Target, a heme-degrading domain-containing protein from Phaffomycetaceae: MSNQLSVETLLQQEAQLTIPQLDAATAFSIGSGALTYAADQYNGKSVVIDITAVSGATLFRAYQGQIQPDNELWVKKKRNTTIRYETSSLRFGKELASKGRTLADKGLDPLEYTNYGGSFPLRLRNAPHITIAVLTVSGLQDHQDHDVAVNAIKNVFKIETTY

Starting antibody Fv: VH: QVQLVQSGAEVKKPGASVKVSCKASGYTSTNIFIHWVRQAPGQGLEWMGYILLSTGLTKYAQNFQDRVTMTRDTSISTAYMELSRLRSDDTAVYYCARPPEDTQSRSFLVYWGQGTTVTVSS VL: DIVMSQSPSSLSASVGDRVTITCKSSQSIYNGLVDNQALAWYQQKPGKSPKLLIYWASKLASGVPDRFSGSGSGTDFTLTISSLQPEDFATYYCQQAYSEFTFGQGTKLEIK

A model of the two together, with the target as the first chain:
């Protein structure tokens, strides 16, 4: 579904899908919303949902289906990419591909970073210049992982977008 | 090399509007916040707001919410700040400024334009 | 609205002196989700644009001499110049980025 998204659309998602607050209750709502969306759209697939603050504090972690051996590695790589580059990992990957570049061309360790989608910056509506946490989805195809993240935020907060 | 080049000085009458431009160059993406900061003669710095070049997302300081409009033209990498219903106390140097693209310092203003003097006098 | 109050408004000092400027916010500007103090210090010389010195309360900006240092947490912050140089005579501003952006009123540092 989301594998046809342009860089422009991804930029608009990141700017418009902001949240009113982030605390234990809203982290649970977002994480539960992601699980609900994954159950509805990707039933029978294994997926991990993580919300981790930039400080390193885990705010939410849950699974659909089987726990996969590499879940923690992929969650970490996707989260690191979003934190460092202020971007969803899907947009980061699309921008690299559009320029014919790889992680190696940027001097990035593939054990610490990724060009695969599934992580999304969480920003407060009243301070959108700061990424405070990252919502990470892994276990599906990269555009499907991204789709889960975006729709969790959109559905939980009933955000109307203009992109 | 990152550069911010602003439009030239303006002289305006009370009640008019002014629109200052800020052309950004030397960066690799449009995912850049352009901030506007002003400084009246002999006074301190006053933040007015910002715009994200890539999307047009804006945030305005409360004191300017009713009078300021920030826009951009991504085809020429230019941000604009328009201040309406000018008063004599809007006489100031107006700066555009931006953070680097790095998350760790994205909230702090590393690159500054040269400033645009706006004089409001009857 | 977070108000930033600097002290002193001005001071006179000699080359070689140790100088301390303080900045107080009306509420905490510690962001626990990012584990950082949302505070910067800028230097401005007459007729020039401001220059970033310190960010996240204590991190030195690129190209800034190590005689500049920042400290503090919560509401109370300090800029220190360990051995004043002729080029350091300027006005200094603190700025919060916790919510919106607010500058302190400035501290003018003059040669004695």
């Amino acid at each position: 579904m989301s594998n046809q998204l342009s860089v422009e659309t991804l930029l608009q998602q990141e700017a418009q899908l902001t949240i009113p607050q982030l605390d234990a209750a809203t982290a649970f709502s977002i994480g539960s919303g992601a699980l609900t969306y994954a159950a509805d759209q990707y039933n029978g697939k294994s997926v991990v949902i993580d919300i981790t603050a930039v400080s390193g504090a885990t705010l939410f972690r849950a699974y659909q289906g089987q726990i996969q051996p590499d879940n923690e590695l992929w969650v970490k790589k996707k989260r690191n990419t979003t934190i460092r580059y202020e971007t969803s990992s899907l947009r980061f990957g699309k921008e690299l591909a559009s320029k014919g570049r790889t992680l190696a061309d940027k001097g990035l360790d593939p054990l610490e970073y990724t060009n695969y989608g599934g992580s999304f910056p969480l920003r407060l509506r009243n301070a959108p210049h700061i990424t405070i946490a990252v919502l990470t989805v892994s276990g599906l195809q990269d555009h499907q992982d991204h789709d889960v993240a975006v729709n969790a935020i959109k559905n939980v907060f009933k955000i109307e977008t203009t992109y | 090399q990152v550069q911010l080049v602003q439009s030239g000085a303006e002289v305006k009458k009370p009640g008019a509007s002014v629109k200052v431009s800020c052309k950004a160059s030397g960066y690799t993406s449009t995912n850049i916040f352009i901030h506007w900061v002003r400084q009246a003669p002999g006074q301190g710095l006053e933040w007015m707001g910002y715009i994200l070049l890539s999307t047009g997302l804006t945030k305005y300081a409360q004191n300017f919410q009713d009078r300021v409009t920030m826009t951009r033209d991504t085809s020429i990498s230019t941000a604009y700040m328009e201040l309406s219903r000018l008063r004599s106390d809007d006489t100031a140097v107006y700066y555009c400024a931006r953070p680097p693209e790095d998350t760790q310092s994205r909230s702090f203003l590393v690159y500054w334009g040269q400033g645009t003097t706006v004089t409001v006098s009857s | 609205d977070i108000v930033m109050s600097q002290s002193p408004s001005s001071l006179s000092a000699s080359v070689g002196d140790r100088v301390t400027i303080t900045c107080k916010s009306s509420q905490s500007i510690y962001n626990g989700l990012v584990d950082n103090q949302a505070l910067a210090w800028y230097q401005q010389k007459p007729g020039k644009s401001p220059k970033l010195l310190i960010y996240w309360a204590s991190k030195l900006a690129s190209g800034v001499p190590d005689r500049f240092s920042g400290s503090g947490s919560g509401t109370d912050f300090t800029l220190t110049i360990s051995s004043l140089q002729p080029e350091d005579f300027a006005t200094y501003y603190c700025q919060q980025a916790y919510s919106e952006f607010t500058f302190g009123q400035g501290t003018k540092l003059e040669i004695k």

The site spans a helix carrying Leu11, Gln12 and Ala15, a charged patch around Glu86, the stretch from Arg123 to Ile132, and a loop containing Val54 and Ser55. Target residues have no prefix; H: and L: mark the antibody's heavy and light chains, each numbered sequentially. All structures and outcomes here are computed, and only experiments could confirm them.

## Trial 1

Problem: H:Thr55 rests against Leu11, Gln12 and Ala15, while H:Asp102 grazes Arg84. What does H:p.Thr55Val + H:p.Asp102Ser do?

Solution: It ranks higher and becomes the working design. Valine keeps the same neighbors, serine makes no lasting contact, and L:Ala97 loses its backbone hydrogen bond to His129. Replacing a hydroxyl with a methyl may suit this largely nonpolar helix face, though either edit could be responsible.

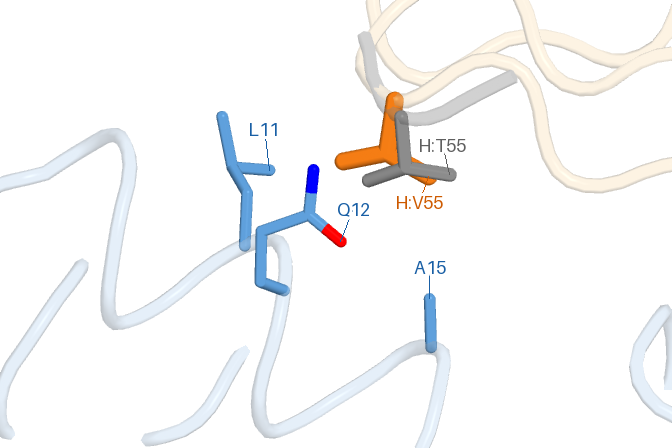
H:p.Thr55Val beside Leu11, Gln12 and Ala15, with the old side chain gray, the new orange and target residues blue. In every panel, a dashed line is a polar contact in that particular model; the description keeps to bonds found in a majority of the models.

## Trial 2

Problem: H:Phe33 contacts His129, and H:Thr103 lies by the Glu86 patch. L:Leu33 nestles among Leu22, Ala53 and Ile132, its backbone hydrogen-bonded to Val54 and Ser55. How does H:p.Phe33His + H:p.Thr103Glu + L:p.Leu33Val fare?

Solution: It ranks far lower. No reliable bound arrangement emerges, so contacts cannot identify the cause.

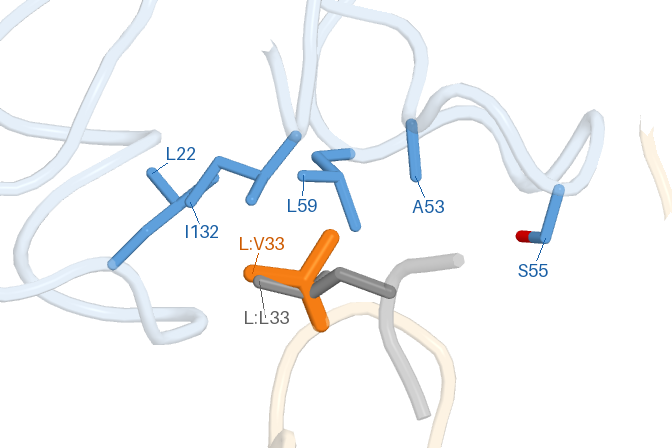
L:p.Leu33Val with Leu22, Ala53, Ser55 and Ile132.

## Trial 3

Problem: H:Val55 meets Leu11, Gln12 and Ala15; L:Val34 meets Val54 and Ile132. What follows from H:p.Val55Thr + L:p.Val34Ile?

Solution: The pair is predicted to impair binding greatly. Isoleucine adds Ile130, but threonine loses Leu11, suggesting a cost in nonpolar packing on the helix.

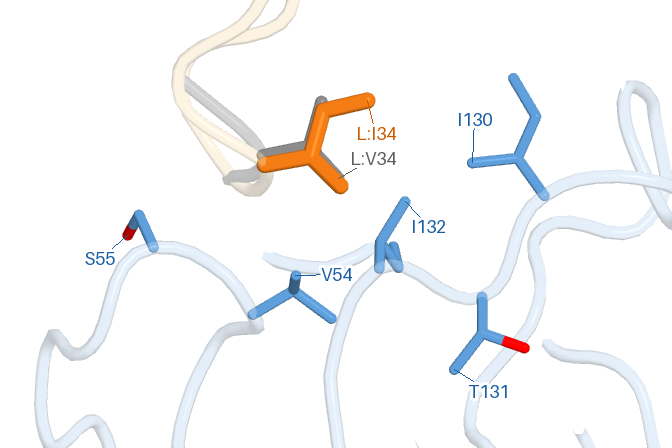
L:p.Val34Ile with Val54, Ile130 and Ile132.

## Trial 4

Problem: H:Phe33 lies against His129 and H:Leu57 against Pro128, while L:Tyr98 brushes Ile130. What about H:p.Phe33Tyr + H:p.Leu57Trp + L:p.Tyr98Trp?

Solution: This is computed to be strongly unfavorable, and the antibody's placement is uncertain. Three larger side chains might crowd one target loop, but that is conjecture.

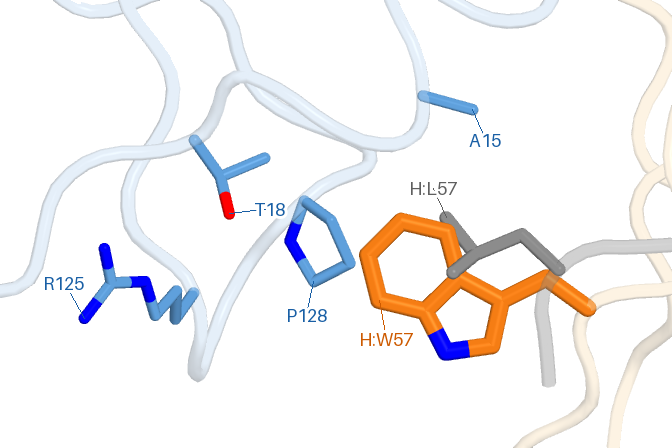
H:p.Leu57Trp with Ala15, Thr18, Arg125 and Pro128.

## Trial 5

Problem: L:Gly32 grazes Ser55, and L:Val34 contacts Val54 and Ile132. Where does L:p.Gly32Ser + L:p.Val34Ile rank?

Solution: It ranks higher, and both edits are kept. Their contacts are unchanged, leaving the gain unexplained. Since isoleucine is acceptable here, H:Thr55 becomes the likelier culprit in trial 3.

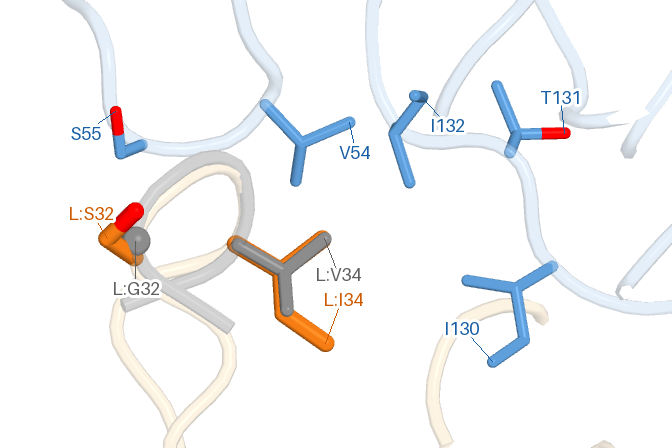
L:p.Gly32Ser + L:p.Val34Ile near Val54, Ser55 and Ile132.

## Trial 6

Problem: L:Asn31 skims Ile132, L:Asp35 leans on Ser55, and L:Ala38 has no steady target partner. What comes of L:p.Asn31Leu + L:p.Asp35Asn + L:p.Ala38Leu?

Solution: The set is predicted to boost binding and carries forward. L:Leu31 settles against Ile130, which L:Leu38 just reaches, while L:Asn35 only brushes Ser55. L:Ala97 regains its hydrogen bond, and H:Thr103 loses contact with Arg84. Covering hydrophobic Ile130 plausibly helps, though no edit is isolated.

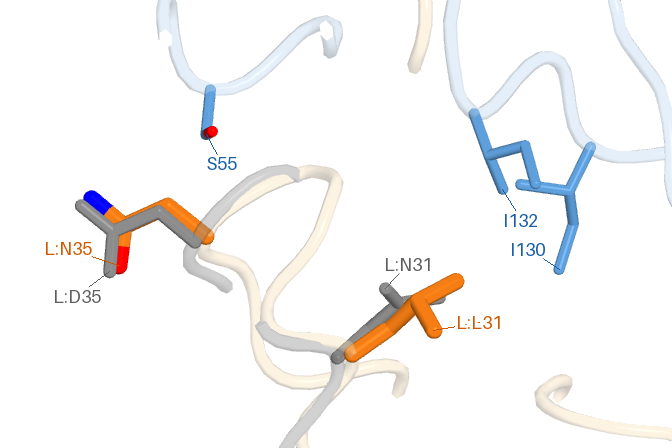
L:p.Asn31Leu + L:p.Asp35Asn with Ser55, Ile130 and Ile132.

## Trial 7

Problem: H:Pro99 makes no persistent target contact, and L:Ala97 bonds to His129 through its backbone. What is the effect of H:p.Pro99Phe + L:p.Ala97Ile?

Solution: The rank is about level, so the working design stays. Phenylalanine finds no partner, and isoleucine keeps the bond, which needs no particular side chain. Closer packing of L:Leu38 on Ile130 may offset a lost hydrogen bond between H:Tyr50 and His129.

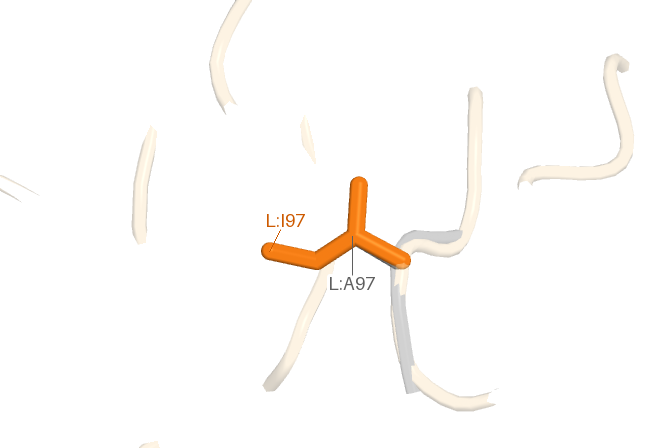
L:p.Ala97Ile, with no target residue near enough to draw.

## Trial 8

Problem: H:Phe33 presses on His129, while H:Ser107 lightly touches His129 and Ile130. How does H:p.Phe33Trp + H:p.Ser107His compare?

Solution: It ranks about the same and is not kept. Tryptophan spans Pro128 and His129, histidine meets Ile130, and H:Thr30 and H:Asn31 gain hydrogen bonds to Arg91. A larger ring appears tolerated, but extra contacts do not guarantee a higher rank.

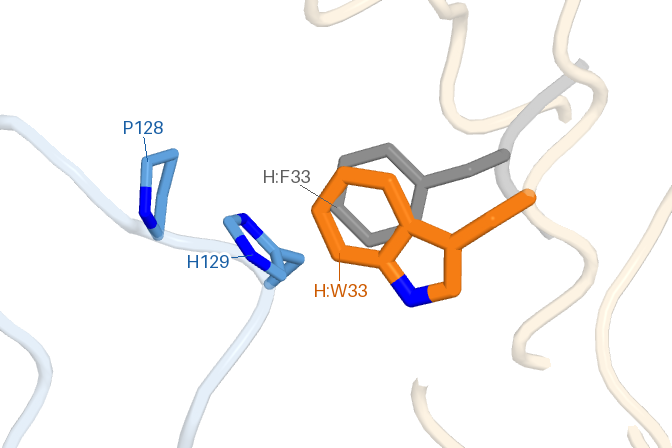
H:p.Phe33Trp beside Pro128 and His129.

## Trial 9

Problem: H:Tyr50 both packs against and hydrogen-bonds to His129; L:Asn35 grazes Ser55. What happens with H:p.Tyr50Gly + L:p.Asn35Gln?

Solution: Predicted binding diminishes sharply. Glutamine rests on Ser55, but glycine gives up His129. H:Phe33, H:Leu57 and H:Lys59 also lose their hold on that loop, suggesting that the tyrosine supports its neighbors' contacts.

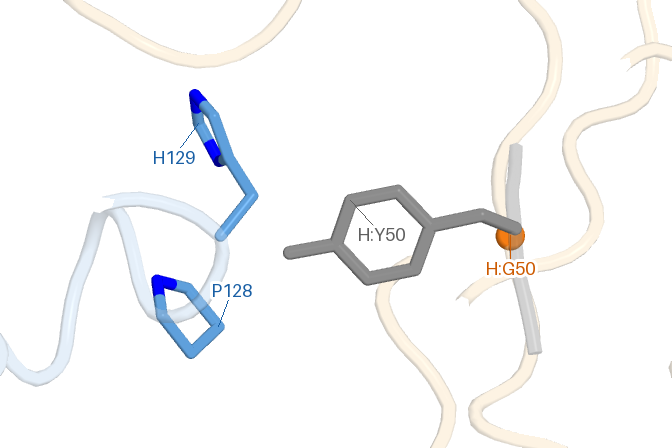
H:p.Tyr50Gly beside Pro128 and His129.

## Trial 10

Problem: H:Phe33 contacts His129, H:Val55 covers Leu11 and Gln12, and H:Leu57 meets Pro128. What does H:p.Phe33Ser + H:p.Val55Asn + H:p.Leu57Trp bring?

Solution: A far lower rank. Serine leaves His129, asparagine merely skims Gln12 and Ala15, and tryptophan shifts to Ala15. Hydrogen bonds from H:Tyr50 and H:Lys59 vanish, as does the H:Arg106 salt bridge to Glu86. The nonpolar packing probably helps position these polar pairs.

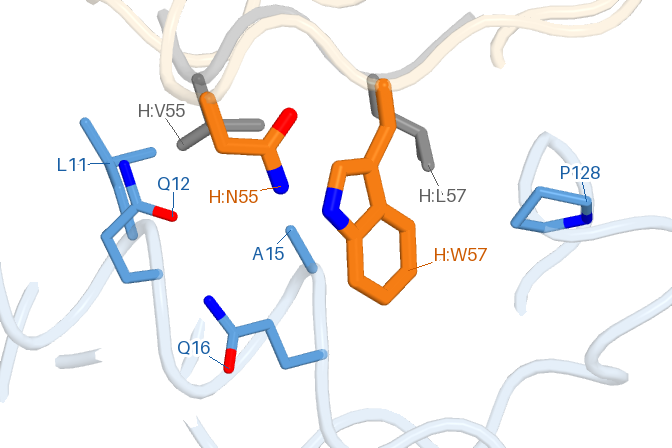
H:p.Val55Asn + H:p.Leu57Trp with Leu11, Gln12, Ala15 and Pro128.

## Trial 11

Problem: H:Val55 sits on Leu11 and Gln12, H:Arg106 pairs with Glu86 near the like-charged Arg123, and L:Leu31 covers Ile130. How does H:p.Val55Thr + H:p.Arg106Lys + L:p.Leu31Asp fare?

Solution: It is computed to be highly unfavorable. There is no dependable structure to inspect, but burying aspartate against Ile130 could be costly.

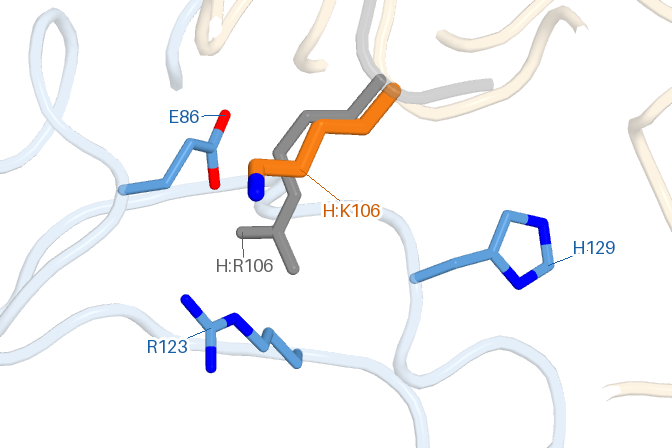
H:p.Arg106Lys overlaid on the working design's pose, with Glu86, Arg123 and His129.

## Trial 12

Problem: H:Val55 and H:Arg106 start with those same partners, and L:Asn35 brushes Ser55. What about H:p.Val55Thr + H:p.Arg106Lys + L:p.Asn35Asp?

Solution: This ranks lower. Threonine contacts Leu11, Gln12 and Ala15, and aspartate meets Ser55. Lysine touches Glu86 without a salt bridge, one plausible cost. The drop is milder than in trial 11, which points to L:Asp31 as an added burden there.

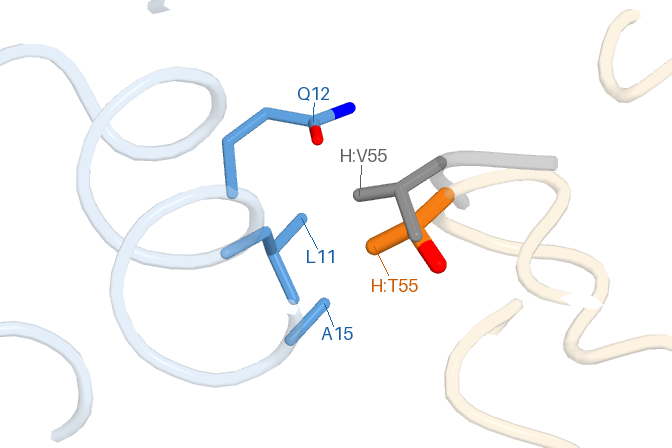
H:p.Val55Thr with Leu11, Gln12 and Ala15.

## Trial 13

Problem: H:Ser54 lies against Leu11, and L:Leu31 against Ile130. Where does H:p.Ser54Thr + L:p.Leu31Phe land?

Solution: It is predicted to impair binding severely. Threonine only grazes Glu8 and Leu11, although phenylalanine reaches Leu124, Ile130 and Ile132, and H:Thr30 gains Leu11, Arg91 and Glu95. Added bulk may strain the fit, but the contacts do not explain so large a fall.

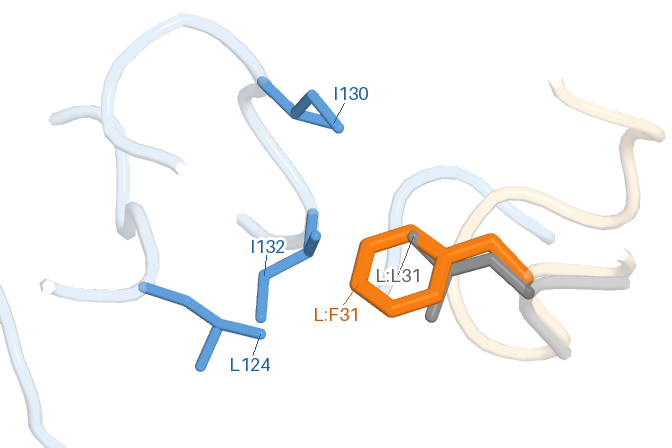
L:p.Leu31Phe with Leu124, Ile130 and Ile132.

## Trial 14

Problem: H:Asn31 contacts Leu11, H:Ser107 skims His129 and Ile130, and L:Asn36 has no stable target contact. What does H:p.Asn31Arg + H:p.Ser107His + L:p.Asn36Lys do?

Solution: It is predicted to improve binding and is kept. Arginine forms a salt bridge with Glu86 and a hydrogen bond to the Pro128 backbone, despite lying against positive Arg123. Histidine meets Ile130, lysine finds no partner, and H:Arg106 gains a bond to the Ile83 backbone. Histidine accompanies no gain in trial 8, so arginine is the likelier contributor, though unproven.

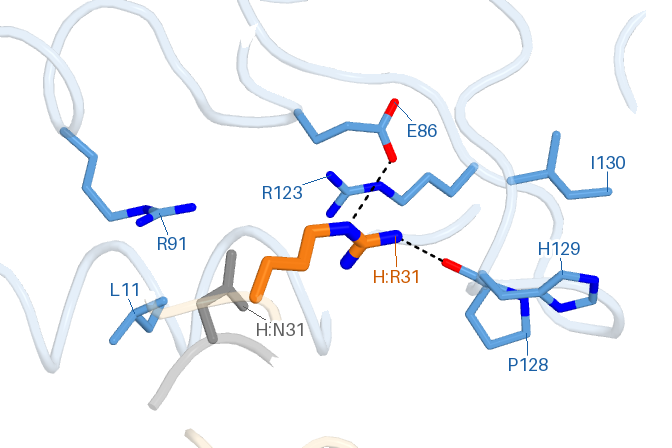
H:p.Asn31Arg with Leu11, Glu86, Arg123 and Pro128.

## The design and its lessons

Trial 14 gives the best design, ranking far higher than the start: VH: QVQLVQSGAEVKKPGASVKVSCKASGYTSTRIFIHWVRQAPGQGLEWMGYILLSVGLTKYAQNFQDRVTMTRDTSISTAYMELSRLRSDDTAVYYCARPPESTQSRHFLVYWGQGTTVTVSS VL: DIVMSQSPSSLSASVGDRVTITCKSSQSIYLSLINKQLLAWYQQKPGKSPKLLIYWASKLASGVPDRFSGSGSGTDFTLTISSLQPEDFATYYCQQAYSEFTFGQGTKLEIK

It carries H:p.Asn31Arg + H:p.Thr55Val + H:p.Asp102Ser + H:p.Ser107His + L:p.Asn31Leu + L:p.Gly32Ser + L:p.Val34Ile + L:p.Asp35Asn + L:p.Asn36Lys + L:p.Ala38Leu.

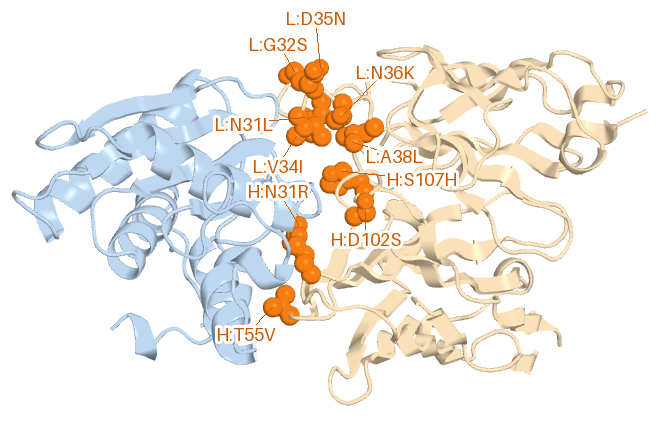
The final complex, with the target pale blue, the antibody pale orange and changed side chains as orange spheres.

The predictions favor aromatic rings around His129, supplied by H:Phe33, H:Tyr50 and L:Phe101. They favor aliphatic side chains on the nonpolar surfaces: H:Val55 on Leu11, H:Leu57 on Pro128, and L:Leu31, L:Leu33 and L:Ile34 across Ile130 and Ile132, with the L:Leu33 backbone bonded to Val54 and Ser55. At Glu86, they favor arginine, as in H:Arg31 and H:Arg106.

Because edits come in groups, these preferences remain inferences. The predictions argue against stripping rings from around His129, replacing H:Val55 with a polar residue, placing an acid against Ile130, or enlarging several side chains around Pro128 and His129 simply to add bulk.